Designing a minibinder against endoribonuclease YbeY

The target, YbeY from Gammaproteobacteria: MTELGVSVQRAGAGGGVPSTRLLKDWARAAWRAESRSADVVVRITGERESRRLNRDYRGKDRPTNVLSFASEPLPGIGDSHVGDLVICAPVVLREAAEQGKSPEAHWAHMVVHGMLHLQGHDHENDADAAAMEALETEILTGLGFPAPYADDETP

The starting binder, 64 residues long: MEYENFLEQLFERASKQLRRIQKLLKRLEASGDKDEEMIEILEEWIDKYESKIDFYYYHYFIAQ

Modelled complex:
Amino acid sequence: MTELGVSVQRAGAGGGVPSTRLLKDWARAAWRAESRSADVVVRITGERESRRLNRDYRGKDRPTNVLSFASEPLPGIGDSHVGDLVICAPVVLREAAEQGKSPEAHWAHMVVHGMLHLQGHDHENDADAAAMEALETEILTGLGFPAPYADDETP
Amino acid sequence: MEYENFLEQLFERASKQLRRIQKLLKRLEASGDKDEEMIEILEEWIDKYESKIDFYYYHYFIAQ
């Protein structure tokens, strides 16, 4: 059994950020390519850095919740860097409040979502979006969180 | 400093990956049973990583 090495970086994000242990647990729960040793960086940042990265790499001059910087897996090469996630804490917290979700649940969803993107999952069309959402739901409910796309109709 | 620190990390990782791709390409080109499709993919990735490295280098070392 191979393990995902997770490096958590904290870059001026302020409060409301989950513990390093939780961030690592969530990233590992989303790791699906277990046939090799790998590492990932989970970088927690503020709006200024997120905005600069989003502008320079995506052409959008605003902060965003998660940016992913994937590395292509090389055949026959072990111990590879999978990529980097850059997560903007203020955006995550604002979205959680706006959506009526606990901050912890929304953080977990962002980490899982980003990890699946780094592994080549995609939501650019309806079929791929449905498959990715189903996998996100499976992972998050297995961690003890509510389904992220569930209808909240219970009294 | 946070942005520049992250750019330096991206530059270093992309440079390392480029060296790995070039090494793998060299091994495949020396093989008696060359995988021509994989060779073409690796050549495309070399171009991709060279462009990434130039971009990170410019923003970290030049555009400061």

The site has two main parts. One is a patch where target L53, F69 and V86 lie among charged residues such as R43 and D84; the other is a target loop running from S71 to H81. Binder helix 1 spans both, while helix 2 meets the loop and target D56 and Y57. All structures and binding outcomes here are computed predictions, not measurements.

1. Problem: Does Y3W+Q17V+Y49R hurt binding? Solution: Yes, predicted binding weakens. Binder Y3 originally rests against target E49, R52 and L53 and hydrogen-bonds to target D56, while binder Q17 and Y49 bond to the backbone of target E72. The mutant cannot be placed reliably, so loss of these bonds is only a possible cause.

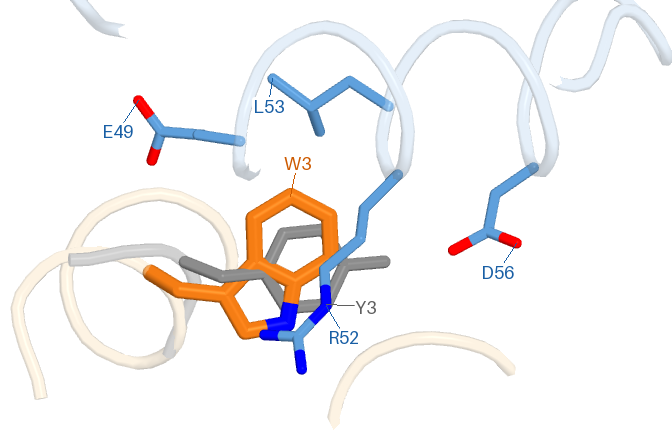
Y3W beside target E49, R52, L53 and D56, with the old side chain gray, the new one orange and target residues blue. These views use one predicted model apiece and draw its polar contacts as dashes; the description keeps to bonds found in a majority of the models.

2. Problem: Would you keep E2D+Q9R+R13K or drop it? Solution: Drop it; modelled binding suffers. In the starting design, binder E2 touches target A11, binder Q9 bonds to the target's own Q9, and binder R13 engages target H81 and D84. Lysine keeps arginine's charge but lacks its broad hydrogen-bonding group, which may matter, though the mutant's position is uncertain.

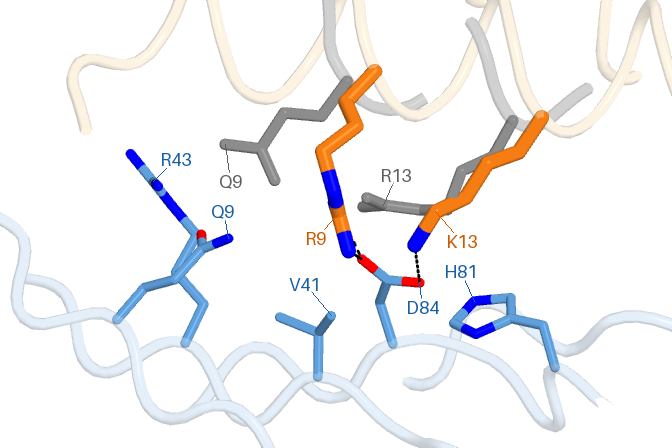
R13K and Q9R near target Q9, H81 and D84.

3. Problem: Is F6Y+Q17M+Y56V a poorer binder than the running best? Solution: Yes, it is predicted to be poorer, with no dependable pose. Binder F6 had nestled among target R43, L53, F69, D84 and V86, while binder Y56 had no lasting contact. An added hydroxyl may fit that pocket badly, or methionine may forfeit binder Q17's bond to the target loop.

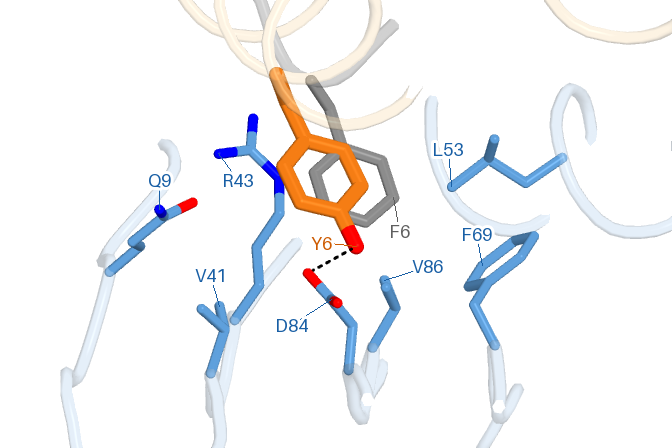
F6Y among target R43, L53, F69, D84 and V86.

4. Problem: Does F6W+L24H+H59M hurt binding? Solution: No, it helps greatly in the prediction and becomes the running best. Binder W6 keeps phenylalanine's neighbours and adds a hydrogen bond to target D84; a large ring with an NH donor plausibly suits a greasy pocket with an acidic edge. Binder H24 and M59 turn glancing contacts into packing, against target I77 and F69 respectively. The pose also shifts, so no single mutation can claim the gain.

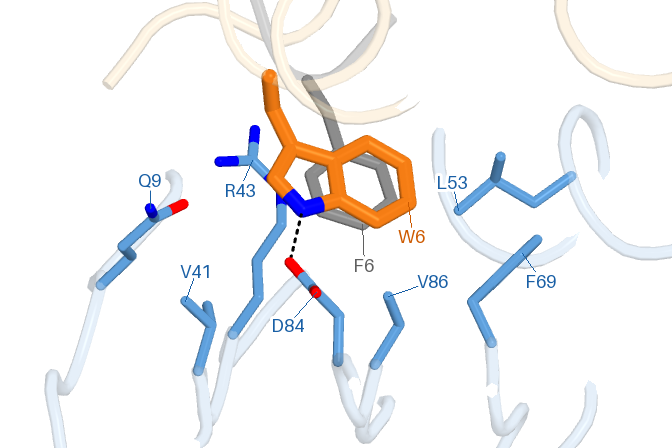
F6W among target R43, L53, F69, D84 and V86.

5. Problem: Would you keep L10V+R13P+L42F or drop it? Solution: Drop it; predicted binding suffers badly, and no clear pose emerges. Binder L10 had packed against target F69 and D84, binder R13 had held target H81, and binder L42 had grazed the loop. Proline may also disrupt helix 1, since it lacks a backbone NH.

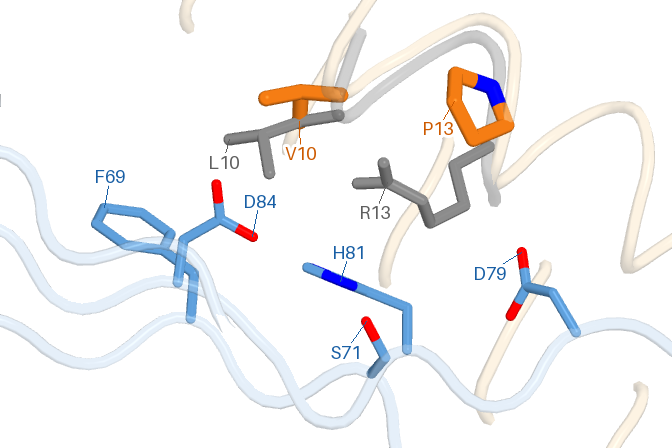
R13P and L10V, laid onto the earlier pose, near target F69, H81 and D84.

6. Problem: Is L10M+R13F a poorer binder than the running best? Solution: Yes, far poorer as modelled. Phenylalanine cannot reproduce binder R13's side-chain hydrogen bond to target H81, and methionine may fit target F69 less snugly than leucine. Without a trustworthy pose, both remain inferences.

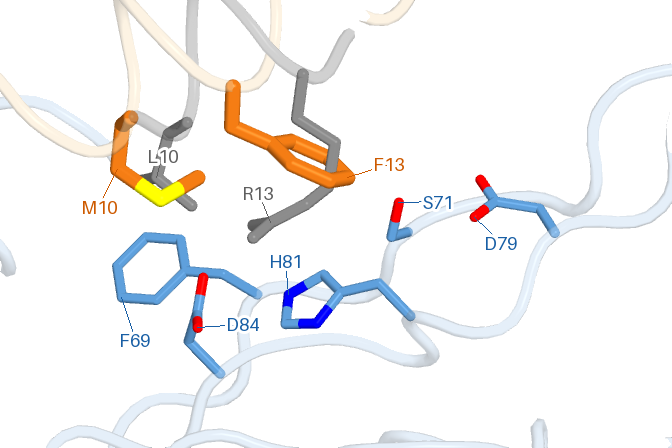
R13F and L10M near target F69, H81 and D84.

7. Problem: Does E4R+Q9M+A63S hurt binding? Solution: Yes, computed binding falls sharply. Binder M9 gains packing against target V41, while binder positions 4 and 63 lose their faint contacts. Elsewhere, target D84 loses both its hydrogen bond from binder W6 and its packing with binder L10, which may outweigh the gains.

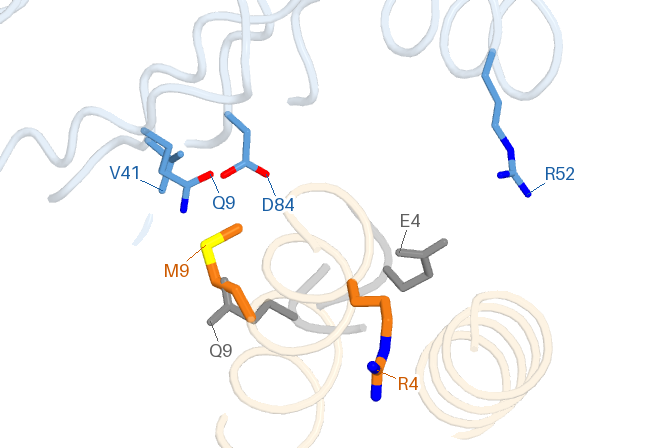
Q9M and E4R near target Q9, V41, R52 and D84.

8. Problem: Would you keep R13Q+L42N+F55Y or drop it? Solution: Drop it; binding is expected to suffer heavily. The mutations alter binder R13 at target H81, binder F55 at target Y57 and binder L42 beside the loop. The shorter, neutral glutamine may be a poor substitute for arginine, but the new contacts cannot be established.

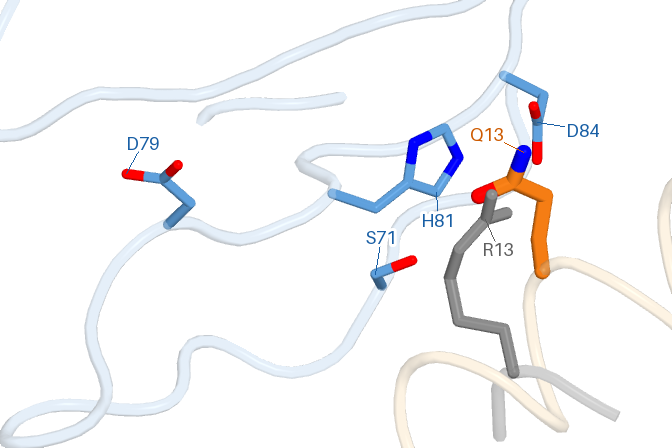
R13Q near target S71, D79, H81 and D84.

9. Problem: Is F11A+L42H+W45V a poorer binder than the running best? Solution: No, it is a better predicted binder, and all three mutations carry forward. Binder W45 had bonded to the backbone of target E72 and leaned on L74; valine only brushes that loop. Binder H42 and I21 now pack against target P75, so removing bulk may let the helices settle differently. Binder position 11 has no steady contact before or after.

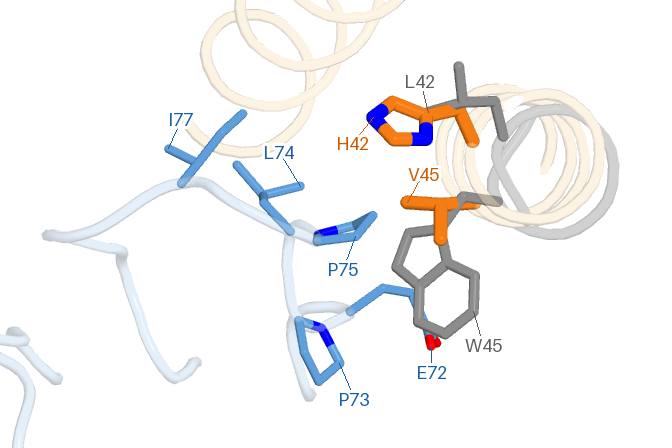
W45V and L42H beside target E72, P73, L74, P75 and I77.

10. Problem: Does I21A+F55Q+Y56L hurt binding? Solution: Yes, modelled binding declines. Binder Q55 gains hydrogen bonds to the backbone of target D56 and Y57. However, binder A21 gives up packing against target P75, and binder L56 loses tyrosine's contact with target F69. The smaller side chains probably leave these nonpolar surfaces less well covered.

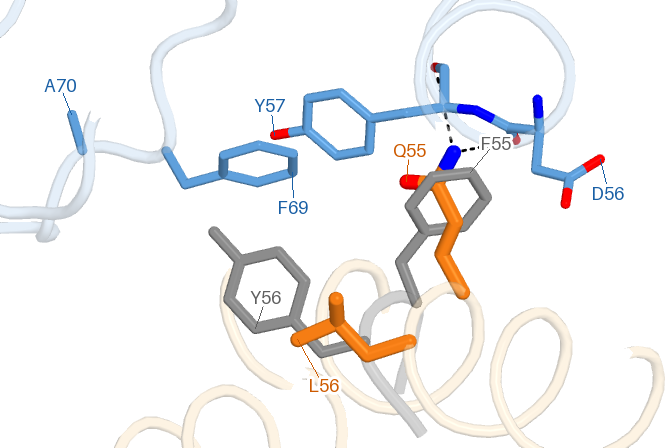
F55Q and Y56L near target D56, Y57, F69 and A70.

11. Problem: Would you keep R13A+R20S or drop it? Solution: Drop it; predicted binding is far weaker and the placement unreliable. In the running best, binder R13 bonds to target H81 and forms a salt bridge with D84, while binder R20 lies against target L74. Two short, neutral side chains are unlikely to replace those contacts.

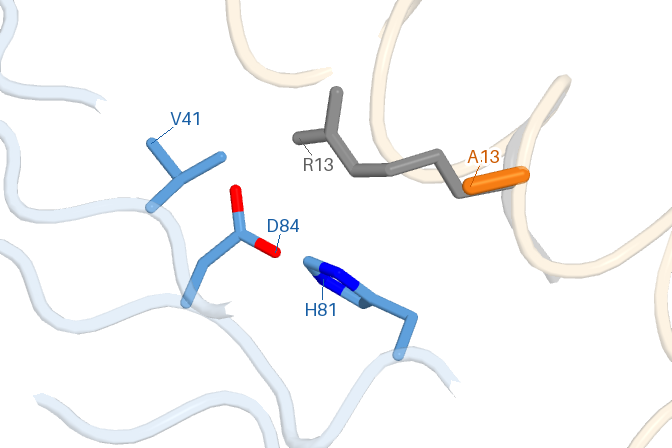
R13A, laid onto the earlier pose, near target V41, H81 and D84.

12. Problem: Is Q9E+M59W a poorer binder than the running best? Solution: Yes, much poorer by prediction. Binder E9 has no steady contact. Binder M59 had rested on target D56 and Y57, but W59 reaches target R43, L53, D84 and V86 and bonds to E49 as the pose shifts. The new tryptophan appears to compete with binder W6 for its pocket.

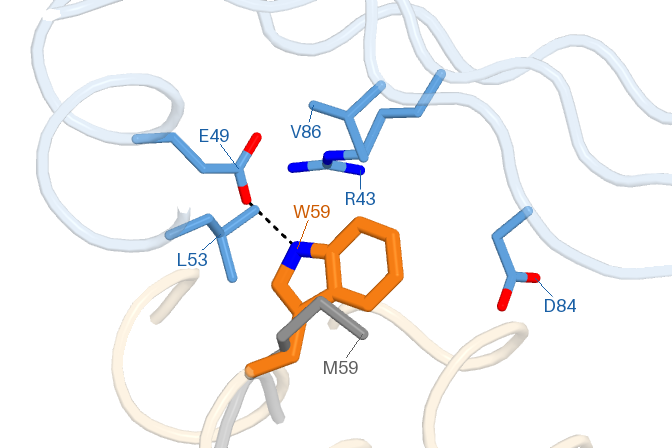
M59W, with the old binder laid onto the new pose, near target R43, E49, L53, D84 and V86.

13. Problem: Does E2D+Y49W+A63M hurt binding? Solution: Yes, computed binding drops steeply. Binder Y49 had bonded to the backbone of target E72 and packed against E72 and L74; W49 meets target S71 instead. Several helix 1 contacts with target L74 and P75 vanish, suggesting that the larger ring unsettles the fit. Binder M63 gains packing against target R52, and binder D2 stays peripheral.

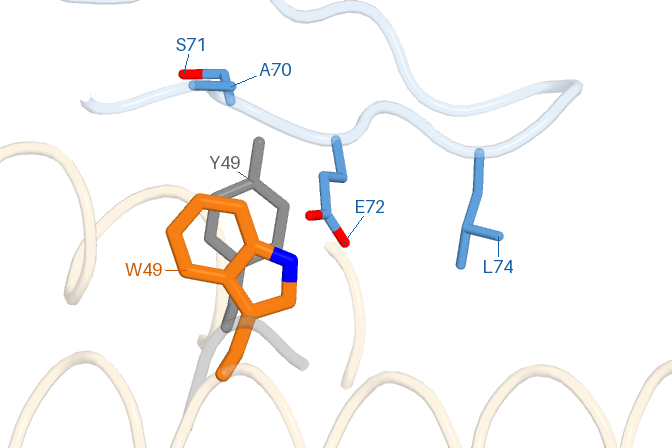
Y49W beside target A70, S71, E72 and L74.

14. Problem: Would you keep M1P+R13S+K48H or drop it? Solution: Drop it; modelled binding suffers greatly, with no credible pose. Binder M1 had contacted target Q9 and R43, while binder R13 and K48 had formed salt bridges with target D84 and E72. Removing positive charge opposite these acids is a plausible cause.

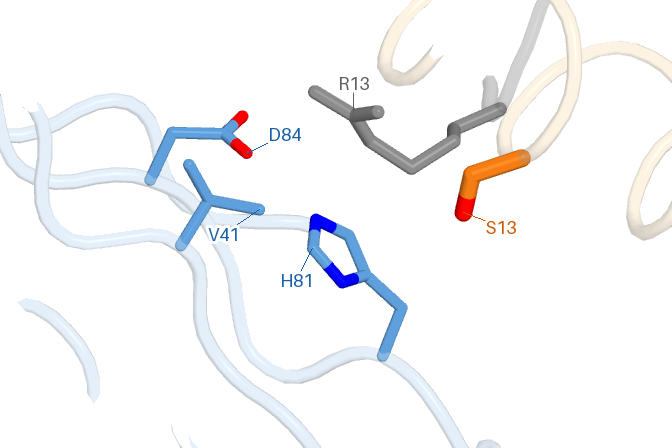
R13S near target V41, H81 and D84.

15. Problem: Is Y49L+F55Q a poorer binder than the running best? Solution: No, it is predicted to bind better and takes over as the running best. Binder L49 still packs against target E72, and although tyrosine's bond to that backbone is lost, binder Q17 now makes one. Binder Q55 keeps packing against target Y57 and adds a bond to its backbone. F55Q also appears in mutant 10, so its companions seem to matter.

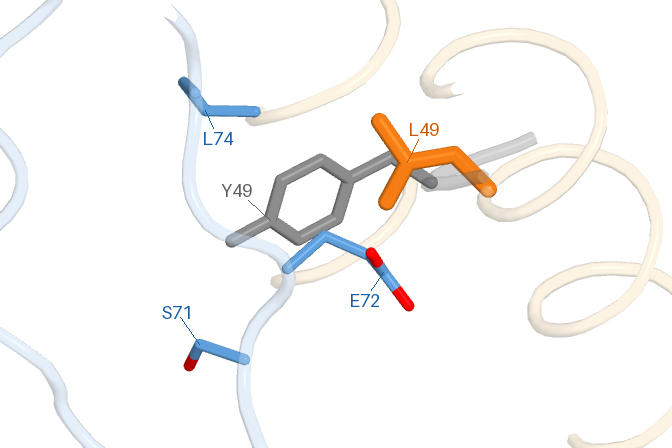
Y49L beside target S71, E72 and L74.

16. Problem: Does Y3L+M38Q+V45I hurt binding? Solution: No, predicted binding is essentially unchanged, and the running best stays. Binder L3 retains target E49 and L53 but not R52, and binder position 38 still only skims target P75. Binder I45 packs against target E72 and P75 while binder I21 and I41 release P75, perhaps an even trade.

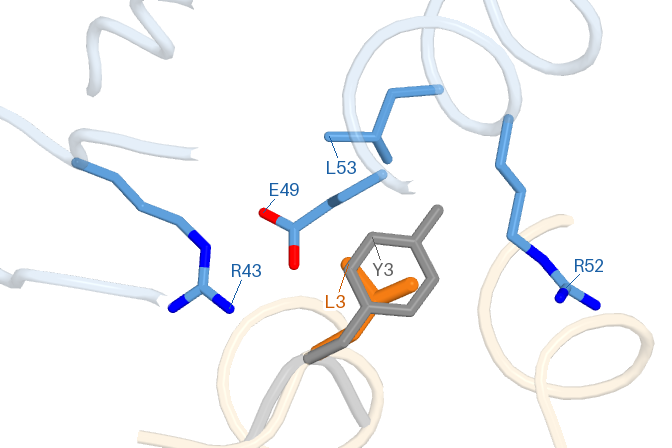
Y3L near target R43, E49, R52 and L53.

17. Problem: Would you keep Y3L+R20L or drop it? Solution: Either way; computed binding hardly shifts, so the running best stands. Binder L3 covers target E49, R52 and L53 as tyrosine does, suggesting that a ring is optional here. Binder L20 loses arginine's bond to the backbone of target G78, possibly offset by new packing from helix 2.

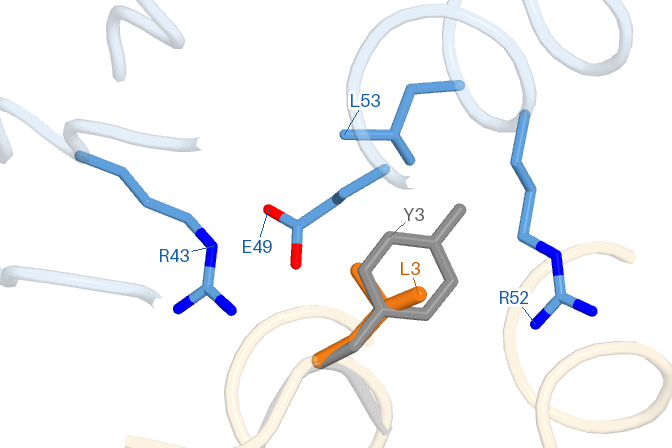
Y3L beside target R43, E49, R52 and L53.

The best design overall is mutant 15, which carries F6W+F11A+L24H+L42H+W45V+Y49L+F55Q+H59M. Its interface is modelled with confidence, and it is predicted to bind far better than the starting design.

Its sequence: MEYENWLEQLAERASKQLRRIQKHLKRLEASGDKDEEMIEIHEEVIDKLESKIDQYYYMYFIAQ

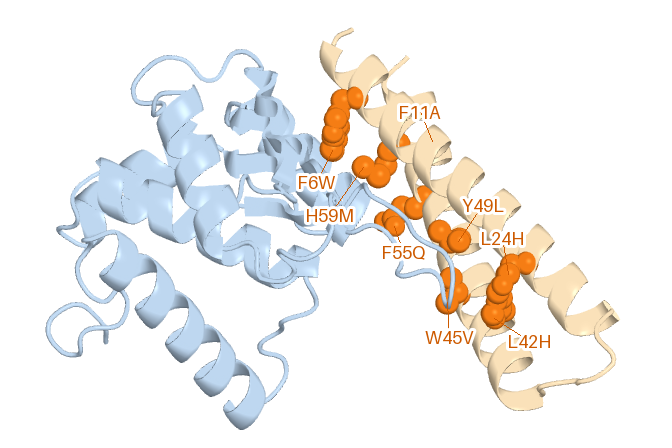
The final complex, with the target pale blue, the binder pale orange and side chains that differ from the start as orange spheres.

The predictions favor a binder anchored by helix 1: tryptophan at position 6 to fill the target's L53, F69 and V86 pocket and bond to D84, leucine at 10 beside it, and arginine at 13 to engage target H81 and D84. Every mutant that replaces this arginine loses its reliable pose, although none changes it alone. Binder position 3 appears to accept either tyrosine or leucine against target E49 and L53.

Along the target loop, the favored combination is binder Q17 for hydrogen bonding, I21, H24 and H42 for packing around target P75 and I77, and modest aliphatic side chains at binder positions 45 and 49. Binder K48 and K52 complement the acidic target E72, while binder Q55, Y56 and M59 gather around target Y57. Because the mutations come in groups, the cautions are inferences too: the predictions discourage replacing binder R13, weakening contacts with target D84, shrinking binder I21 and Y56 together, and placing tryptophan at binder position 49 or 59.